Biochemist: The target is glutamate--tRNA ligase from Nitrososphaerota.

Target sequence: MGLTKNAHIIKILIPKQLFIDDKFNEDSLEELEAYTEPHYLQLKDGEEIQFVRFGYCRKDSQNQAIFTHK

Starting binder: SSFSRPMRISVDVRDERDAREINREFEREARRRGFPARLHAGPDSGGRPRLYLLPTDEFYNNFNPSRLSEREARRKFRELGRILRRIAERRRQ

Modelled complex:
Amino acid sequence: MGLTKNAHIIKILIPKQLFIDDKFNEDSLEELEAYTEPHYLQLKDGEEIQFVRFGYCRKDSQNQAIFTHK
Amino acid sequence: SSFSRPMRISVDVRDERDAREINREFEREARRRGFPARLHAGPDSGGRPRLYLLPTDEFYNNFNPSRLSEREARRKFRELGRILRRIAERRRQ
């Protein structure tokens, strides 16, 4: 993810297991903010994109992506 | 183009036991419908735990690319969201 003029800020959601060793994980949805490139805005909802040095995400909306894997 | 609204559906939970029961019932219903889906937990802005349904990789792997269009996948997601809310509502009263 890079910083550019007129960069768009999105939320990246990182889903994790709800139960770890049968214990409830109240932090099984991590959130972070990121700046996106203009290309992100052109993606259709559901499309996958690689954020360099972070991993692969799937676009959920213009303001949110879901982390899938490294 | 205009901003899309994110697809995120959530319900309040009272405690871990409530979360476990809601999750068990939800996963069972999702599986019965052919749409395995998982819930995740995070605080609301008030710090109270909530369960979230998200369009995760698991969800998309069951529908895309060869099975359903994005529109159809989002419709099924909303159906799962209604189920989740119904389960949670029954447990409140």

The structures and binding effects here are model predictions, so experiments might show something different.

The first step combines E16F in the binder's first helix with Y60E in its second. What happens?

Structural biologist: The modelled interface deteriorates sharply, leaving no reliable pose. In the parent, binder E16 lies against target F24, and binder Y60 against target G46 and R58. Losing the tyrosine ring could remove useful packing, but either mutation might be responsible.

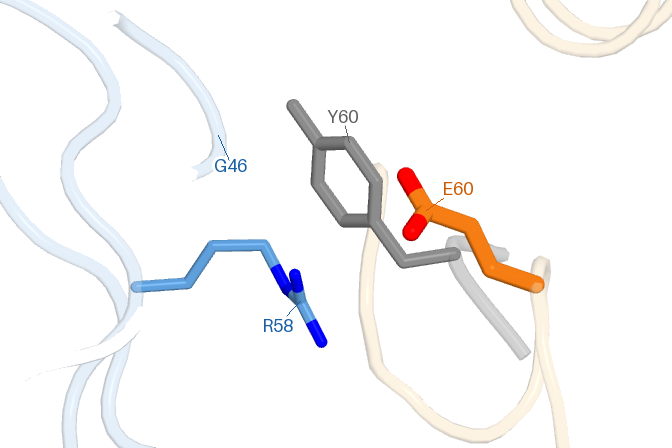
Binder Y60E beside target G46 and R58, with the old side chain gray, the new one orange and target residues blue. These views use one predicted model apiece and draw its polar contacts as dashes; the description keeps to bonds found in a majority of the models.

Biochemist: What about M7L and T56S, both in binder loops?

Structural biologist: They give a predicted gain, and this becomes the parent. Leucine keeps methionine's backbone hydrogen bond to target D60, while neither threonine nor serine steadily touches the target. Binder F3 and P6 lose packing on target Q62 and Q64, respectively, so the contacts don't explain the gain.

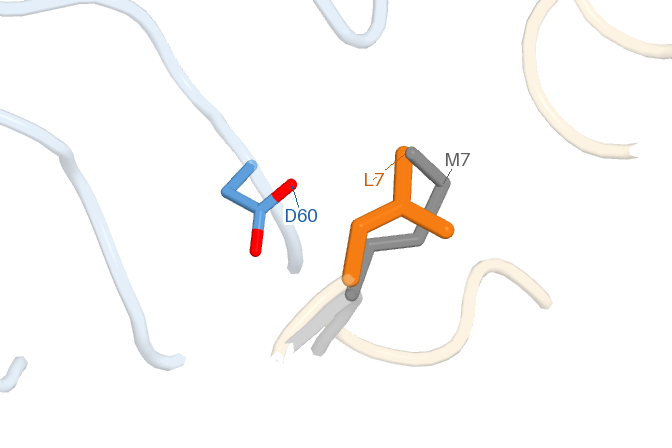
Binder M7L near target D60.

Biochemist: How does Y60I fare on that parent?

Structural biologist: It is a poorer predicted binder. Tyrosine's contacts with target G46 and R58 vanish, as do binder L7's bond to target D60 and binder D57's packing on target T68. The shorter, branched isoleucine probably cannot reach the surface the ring covers.

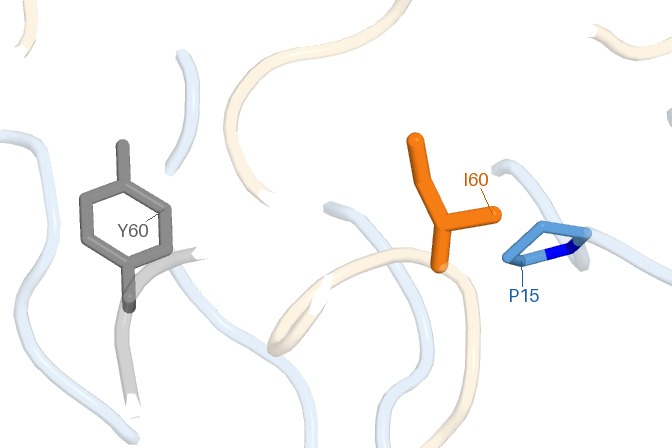
Binder Y60I with target P15, the old binder overlaid on the new pose.

Biochemist: And L51N in the third strand, with L54F in the following loop?

Structural biologist: That is a large predicted loss, with no dependable placement. In the parent, binder L51 meets target L18, and binder L54 meets target L13 and L29. Polar asparagine may suit this hydrophobic patch poorly, or phenylalanine may crowd it.

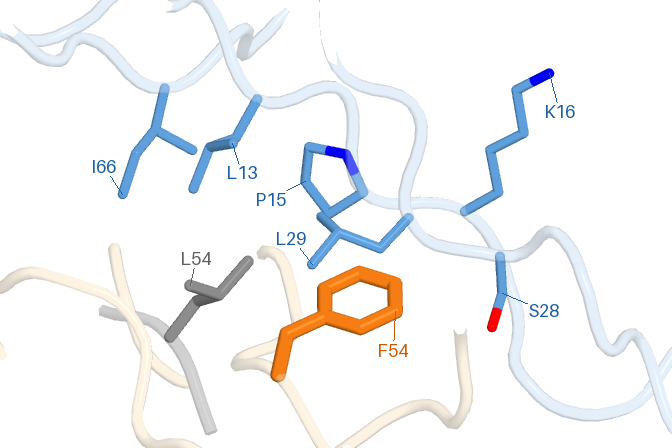
Binder L54F overlaid on the earlier pose, near target L13, P15 and L29.

Biochemist: What does E16L do alone?

Structural biologist: It is expected to reduce affinity greatly. Glutamate rests against target F24, but with leucine the binder finds no convincing pose. A hydrophobic residue might seem a natural partner for that ring, so the result suggests that glutamate's polarity or charge matters too.

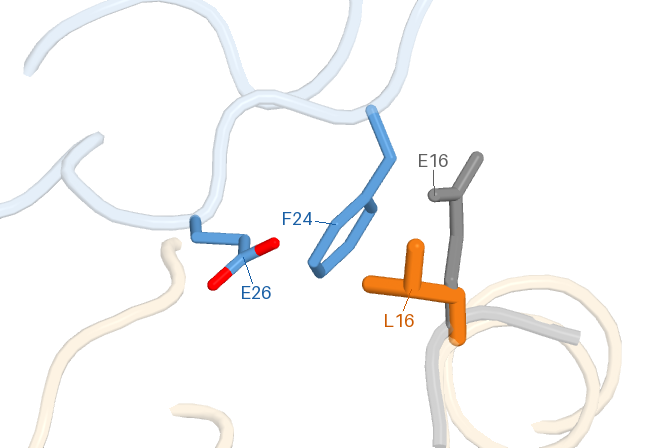
Binder E16L beside target F24 and E26.

Biochemist: Suppose we pair S1H at the amino terminus with A41N in the second strand?

Structural biologist: The modelled interface deteriorates badly, and the pose becomes uncertain. Binder S1 only grazes the target, whereas A41 nestles against target F24 and E26 and makes backbone hydrogen bonds with target S28 and L29. A larger side chain could disrupt that pairing, though this step doesn't isolate it.

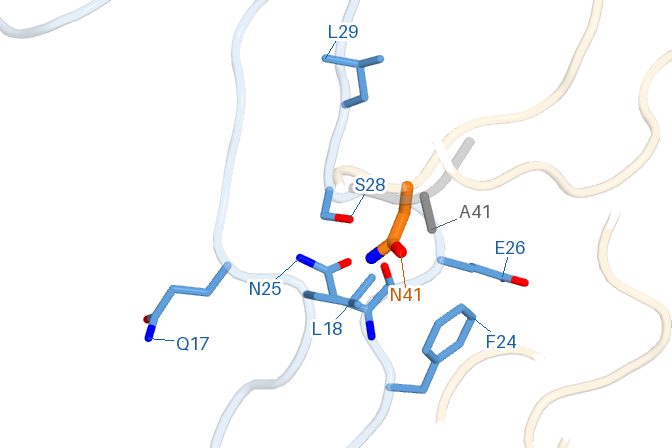
Binder A41N overlaid on the earlier pose, near target F24, E26, S28 and L29.

Biochemist: And A41G, with E70P in the third helix?

Structural biologist: Again a large predicted loss, without a trustworthy pose. Glycine removes the methyl group facing target F24 and loosens the backbone. Proline removes a negative charge near target D45, but can distort a helix. Either could contribute.

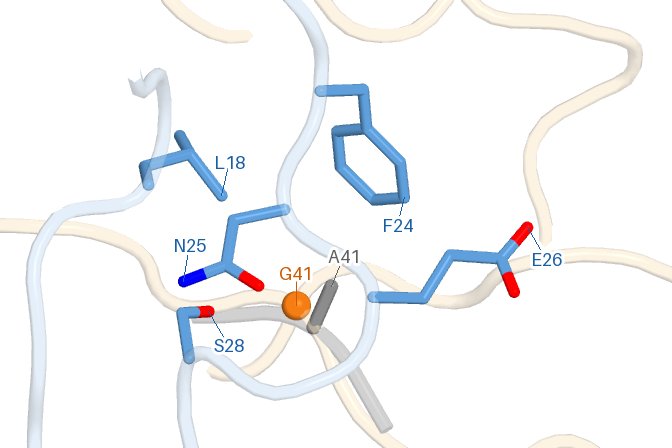
Binder A41G near target L18, F24, E26 and S28.

Biochemist: What does reversing a charge with E16K do?

Structural biologist: It makes a poorer predicted binder. Lysine still leans on target F24, as glutamate does. It costs less than leucine, suggesting that a long, polar side chain suits this site, although the contacts don't show why the acid is preferred.

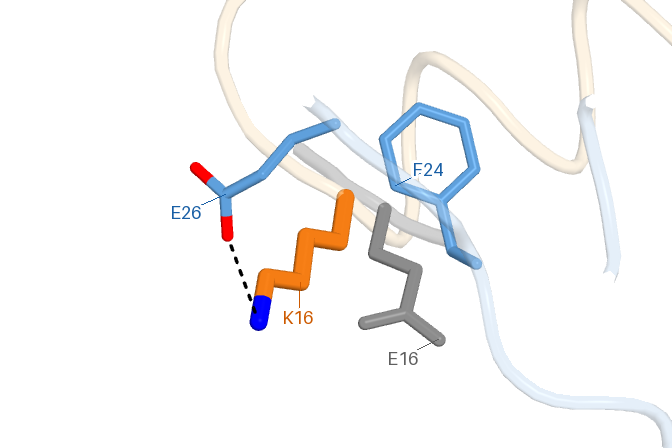
Binder E16K beside target F24 and E26.

Biochemist: How about R20M, one helical turn along?

Structural biologist: That is expected to reduce affinity. Methionine preserves the packing against target F19, but loses arginine's salt bridge to target D22 and its hydrogen bond to that residue's backbone. Packing alone apparently cannot replace those polar links.

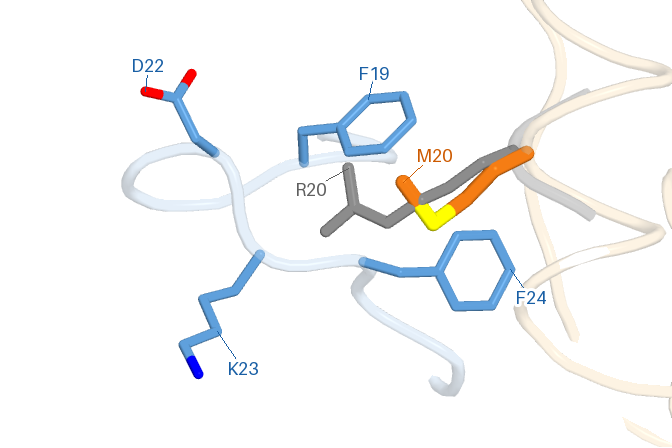
Binder R20M near target F19 and D22.

Biochemist: What comes of L54S?

Structural biologist: A much poorer predicted binder, with no well-defined pose. Leucine covers target L13 and L29, and small, polar serine probably offers those hydrophobic side chains too little to pack against.

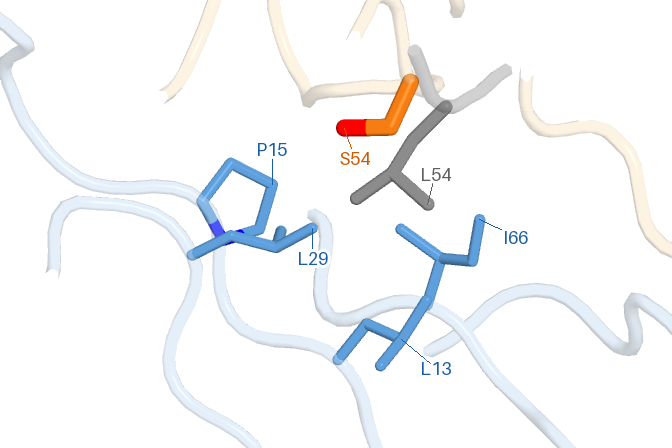
Binder L54S among target L13, P15, L29 and I66.

Biochemist: And D57K, in the second helix?

Structural biologist: The modelled interface deteriorates. Lysine still touches target T68 and removes a like-charge pairing with target E48, while binder P6 regains contact with target Q64. However, aspartate's salt bridge to target R58 is gone, which probably outweighs those changes.

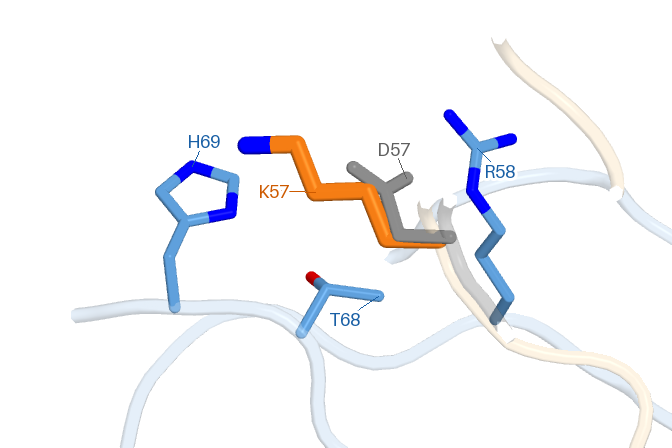
Binder D57K near target R58, T68 and H69.

Biochemist: What about the loop mutations R8K and L54V together?

Structural biologist: The modelled interface improves, and both carry forward. Lysine keeps the salt bridge to target E31 without arginine's closeness to positively charged target K11. Valine, smaller but still hydrophobic, retains target L13 and L29.

Binder G42 also gains backbone pairing with target E26, and binder P6 and H40 pick up target Q64 and L29, respectively, though binder P55 leaves target I66. Less repulsion or a closer fit could explain the gain, but neither mutation is tested alone.

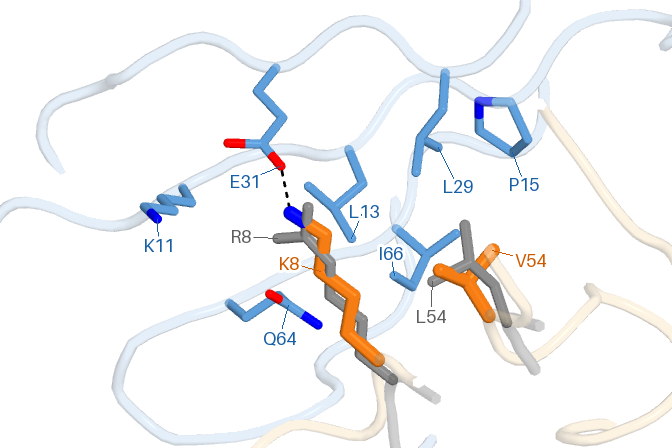
Binder R8K and L54V with target K11, L13, L29 and E31.

Biochemist: How does that parent take L7I plus N23Y, in the first helix?

Structural biologist: With a large predicted loss. Isoleucine touches target D60 but lacks leucine's backbone bond to it, and binder P6 comes away from target S61 and Q64. Tyrosine keeps asparagine's contact with target L18 and adds target F19, so an added contact is no guarantee of improvement.

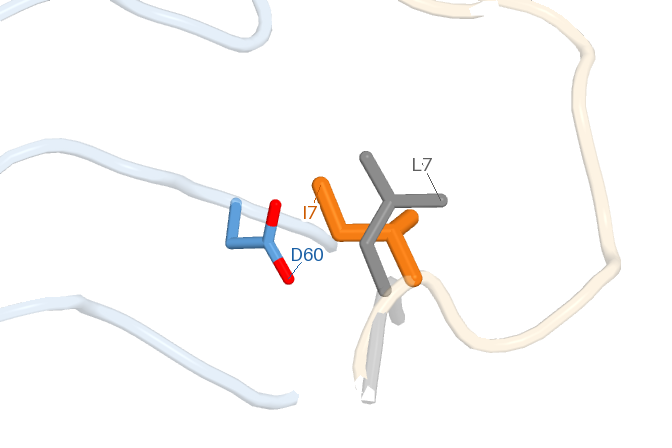
Binder L7I near target D60.

Biochemist: And N61R, in the second helix?

Structural biologist: Predicted binding is essentially unchanged, and the parent stays. Asparagine's hydrogen bond to target R58 gives way to a positive charge near that same arginine. This looks unfavorable, and the contacts don't explain why it is tolerated.

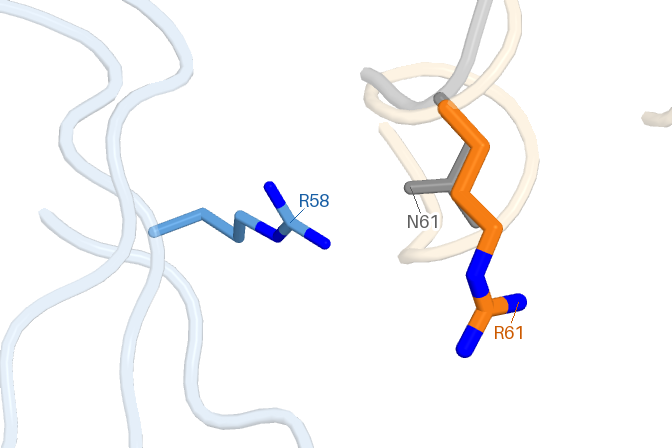
Binder N61R beside target R58.

Biochemist: What follows from S4N in the opening loop and L39Q in the second strand?

Structural biologist: They are expected to reduce affinity substantially, and no clear pose emerges. In the parent, binder S4 hydrogen-bonds to target D45, while binder L39 only brushes target L18. The cause could be a lost bond or a disturbance of the binder's own fold.

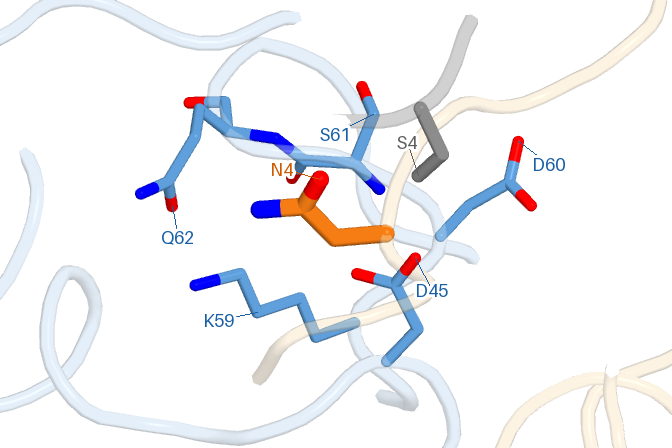
Binder S4N overlaid on the earlier pose, near target D45, K59 and D60.

Biochemist: What about H40A, in that same strand?

Structural biologist: It is a far better predicted binder and becomes the parent. Alanine stays against target S28 and L29, giving up histidine's packing on target P15 and hydrogen bonds to the backbone of target K16 and S28.

Binder P6 trades packing on target S61 and Q64 for target L13 and L29, plus a backbone bond to Q64, while binder L7 loses its bond to target D60. Removing bulk may let the binder settle better onto the hydrophobic patch.

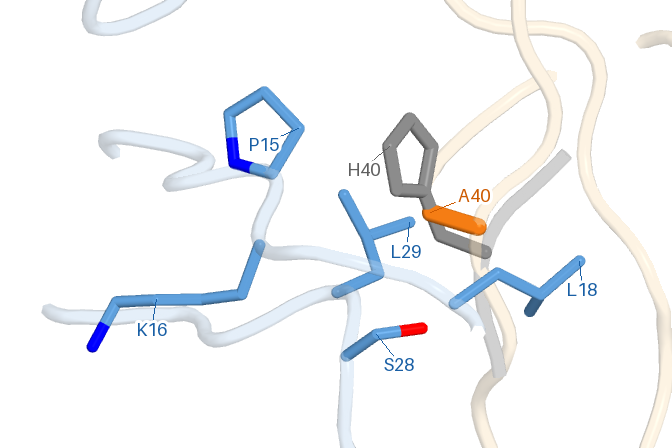
Binder H40A near target P15, K16, S28 and L29.

Biochemist: How does F63Y, in the second helix, compare with that parent?

Structural biologist: The modelled interface deteriorates markedly. Phenylalanine lies against target D45 and G46, whereas tyrosine holds no steady contact. Binder P6 also loses target L29, and binder Y60 loses target I66. The added hydroxyl may be hard to accommodate, shifting the binder.

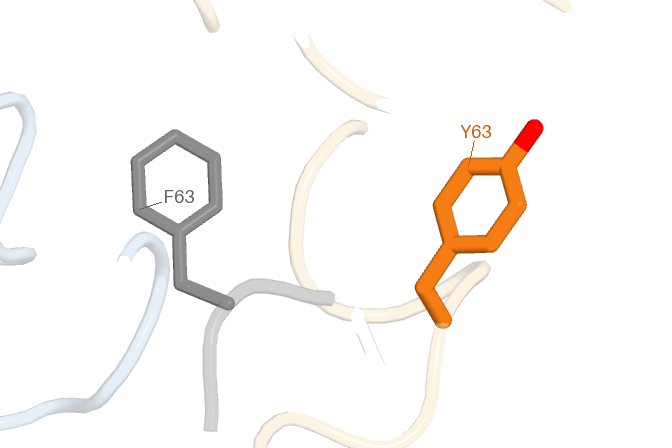
Binder F63Y, with the old binder overlaid on the new pose.

Biochemist: And Y60W?

Structural biologist: A large predicted loss. In this parent, tyrosine contacts target G46, R58, D60 and I66 and hydrogen-bonds to that aspartate. Tryptophan keeps only R58, and binder F63 lifts off target D45 and G46. Together with the isoleucine result, this suggests that tyrosine's particular shape matters, perhaps along with its hydroxyl.

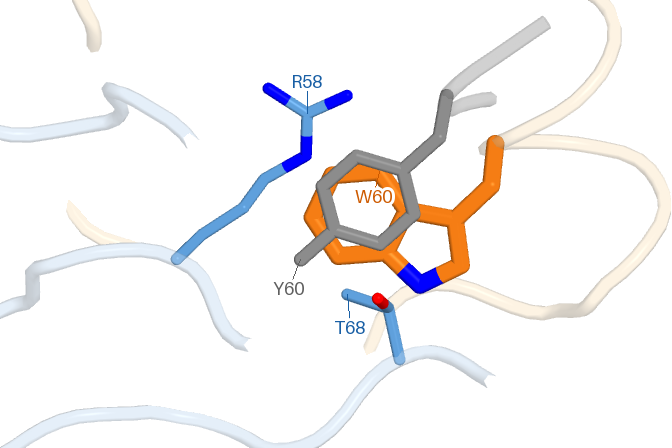
Binder Y60W near target R58 and T68, the old binder overlaid on the new pose.

Biochemist: What does R74K do in the third helix?

Structural biologist: It yields a much poorer predicted binder. The salt bridge to target D45 survives, but binder P6 loses its packing on target L13 and L29 and its backbone bond to target Q64. Arginine's reach may help position the binder, though the local contacts don't explain the loss.

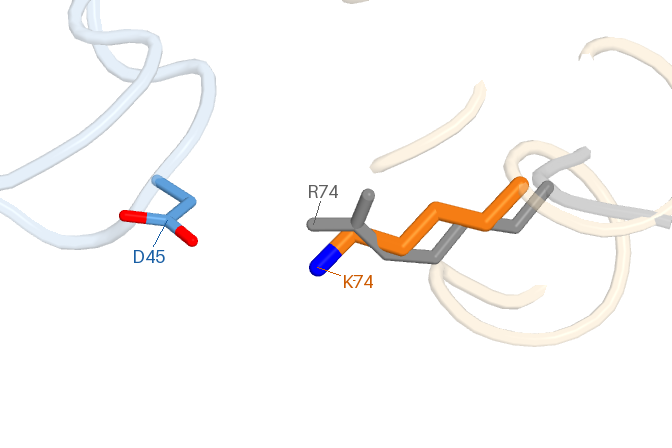
Binder R74K beside target D45.

Biochemist: Which design is best overall?

Structural biologist: The one carrying M7L, R8K, H40A, L54V and T56S. Together they are expected to enhance affinity greatly over the start, and the interface is modelled with confidence.

Final sequence: SSFSRPLKISVDVRDERDAREINREFEREARRRGFPARLAAGPDSGGRPRLYLVPSDEFYNNFNPSRLSEREARRKFRELGRILRRIAERRRQ

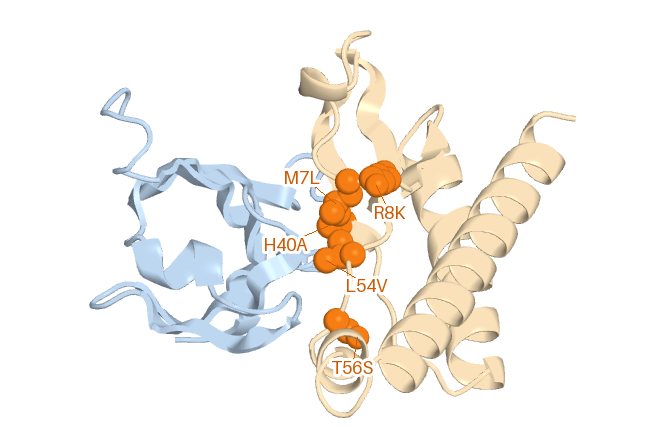
The final complex, with the target pale blue, the binder pale orange and side chains that differ from the start as orange spheres.

Biochemist: So what does this target want from a binder?

Structural biologist: The predictions favor alanines at binder positions 40 and 41, where the strand meets target S28 and L29. Around them, hydrophobic binder residues P6, L51 and V54 cover the target's L13, P15, L18, F24 and L29. Binder Y60 and F63 supply closely fitted rings around target G46.

They also favor specific charged residues on the binder: R20 for target D22, D57 for target R58, R74 for target D45, and E16 beside target F24.

They argue against histidine at binder position 40, serine at 54, leucine or lysine at 16, and breaking the salt bridges at 20 and 57. Even the conservative swaps Y60W, F63Y and R74K bring large predicted losses, so shape appears to matter here alongside charge and hydrophobicity.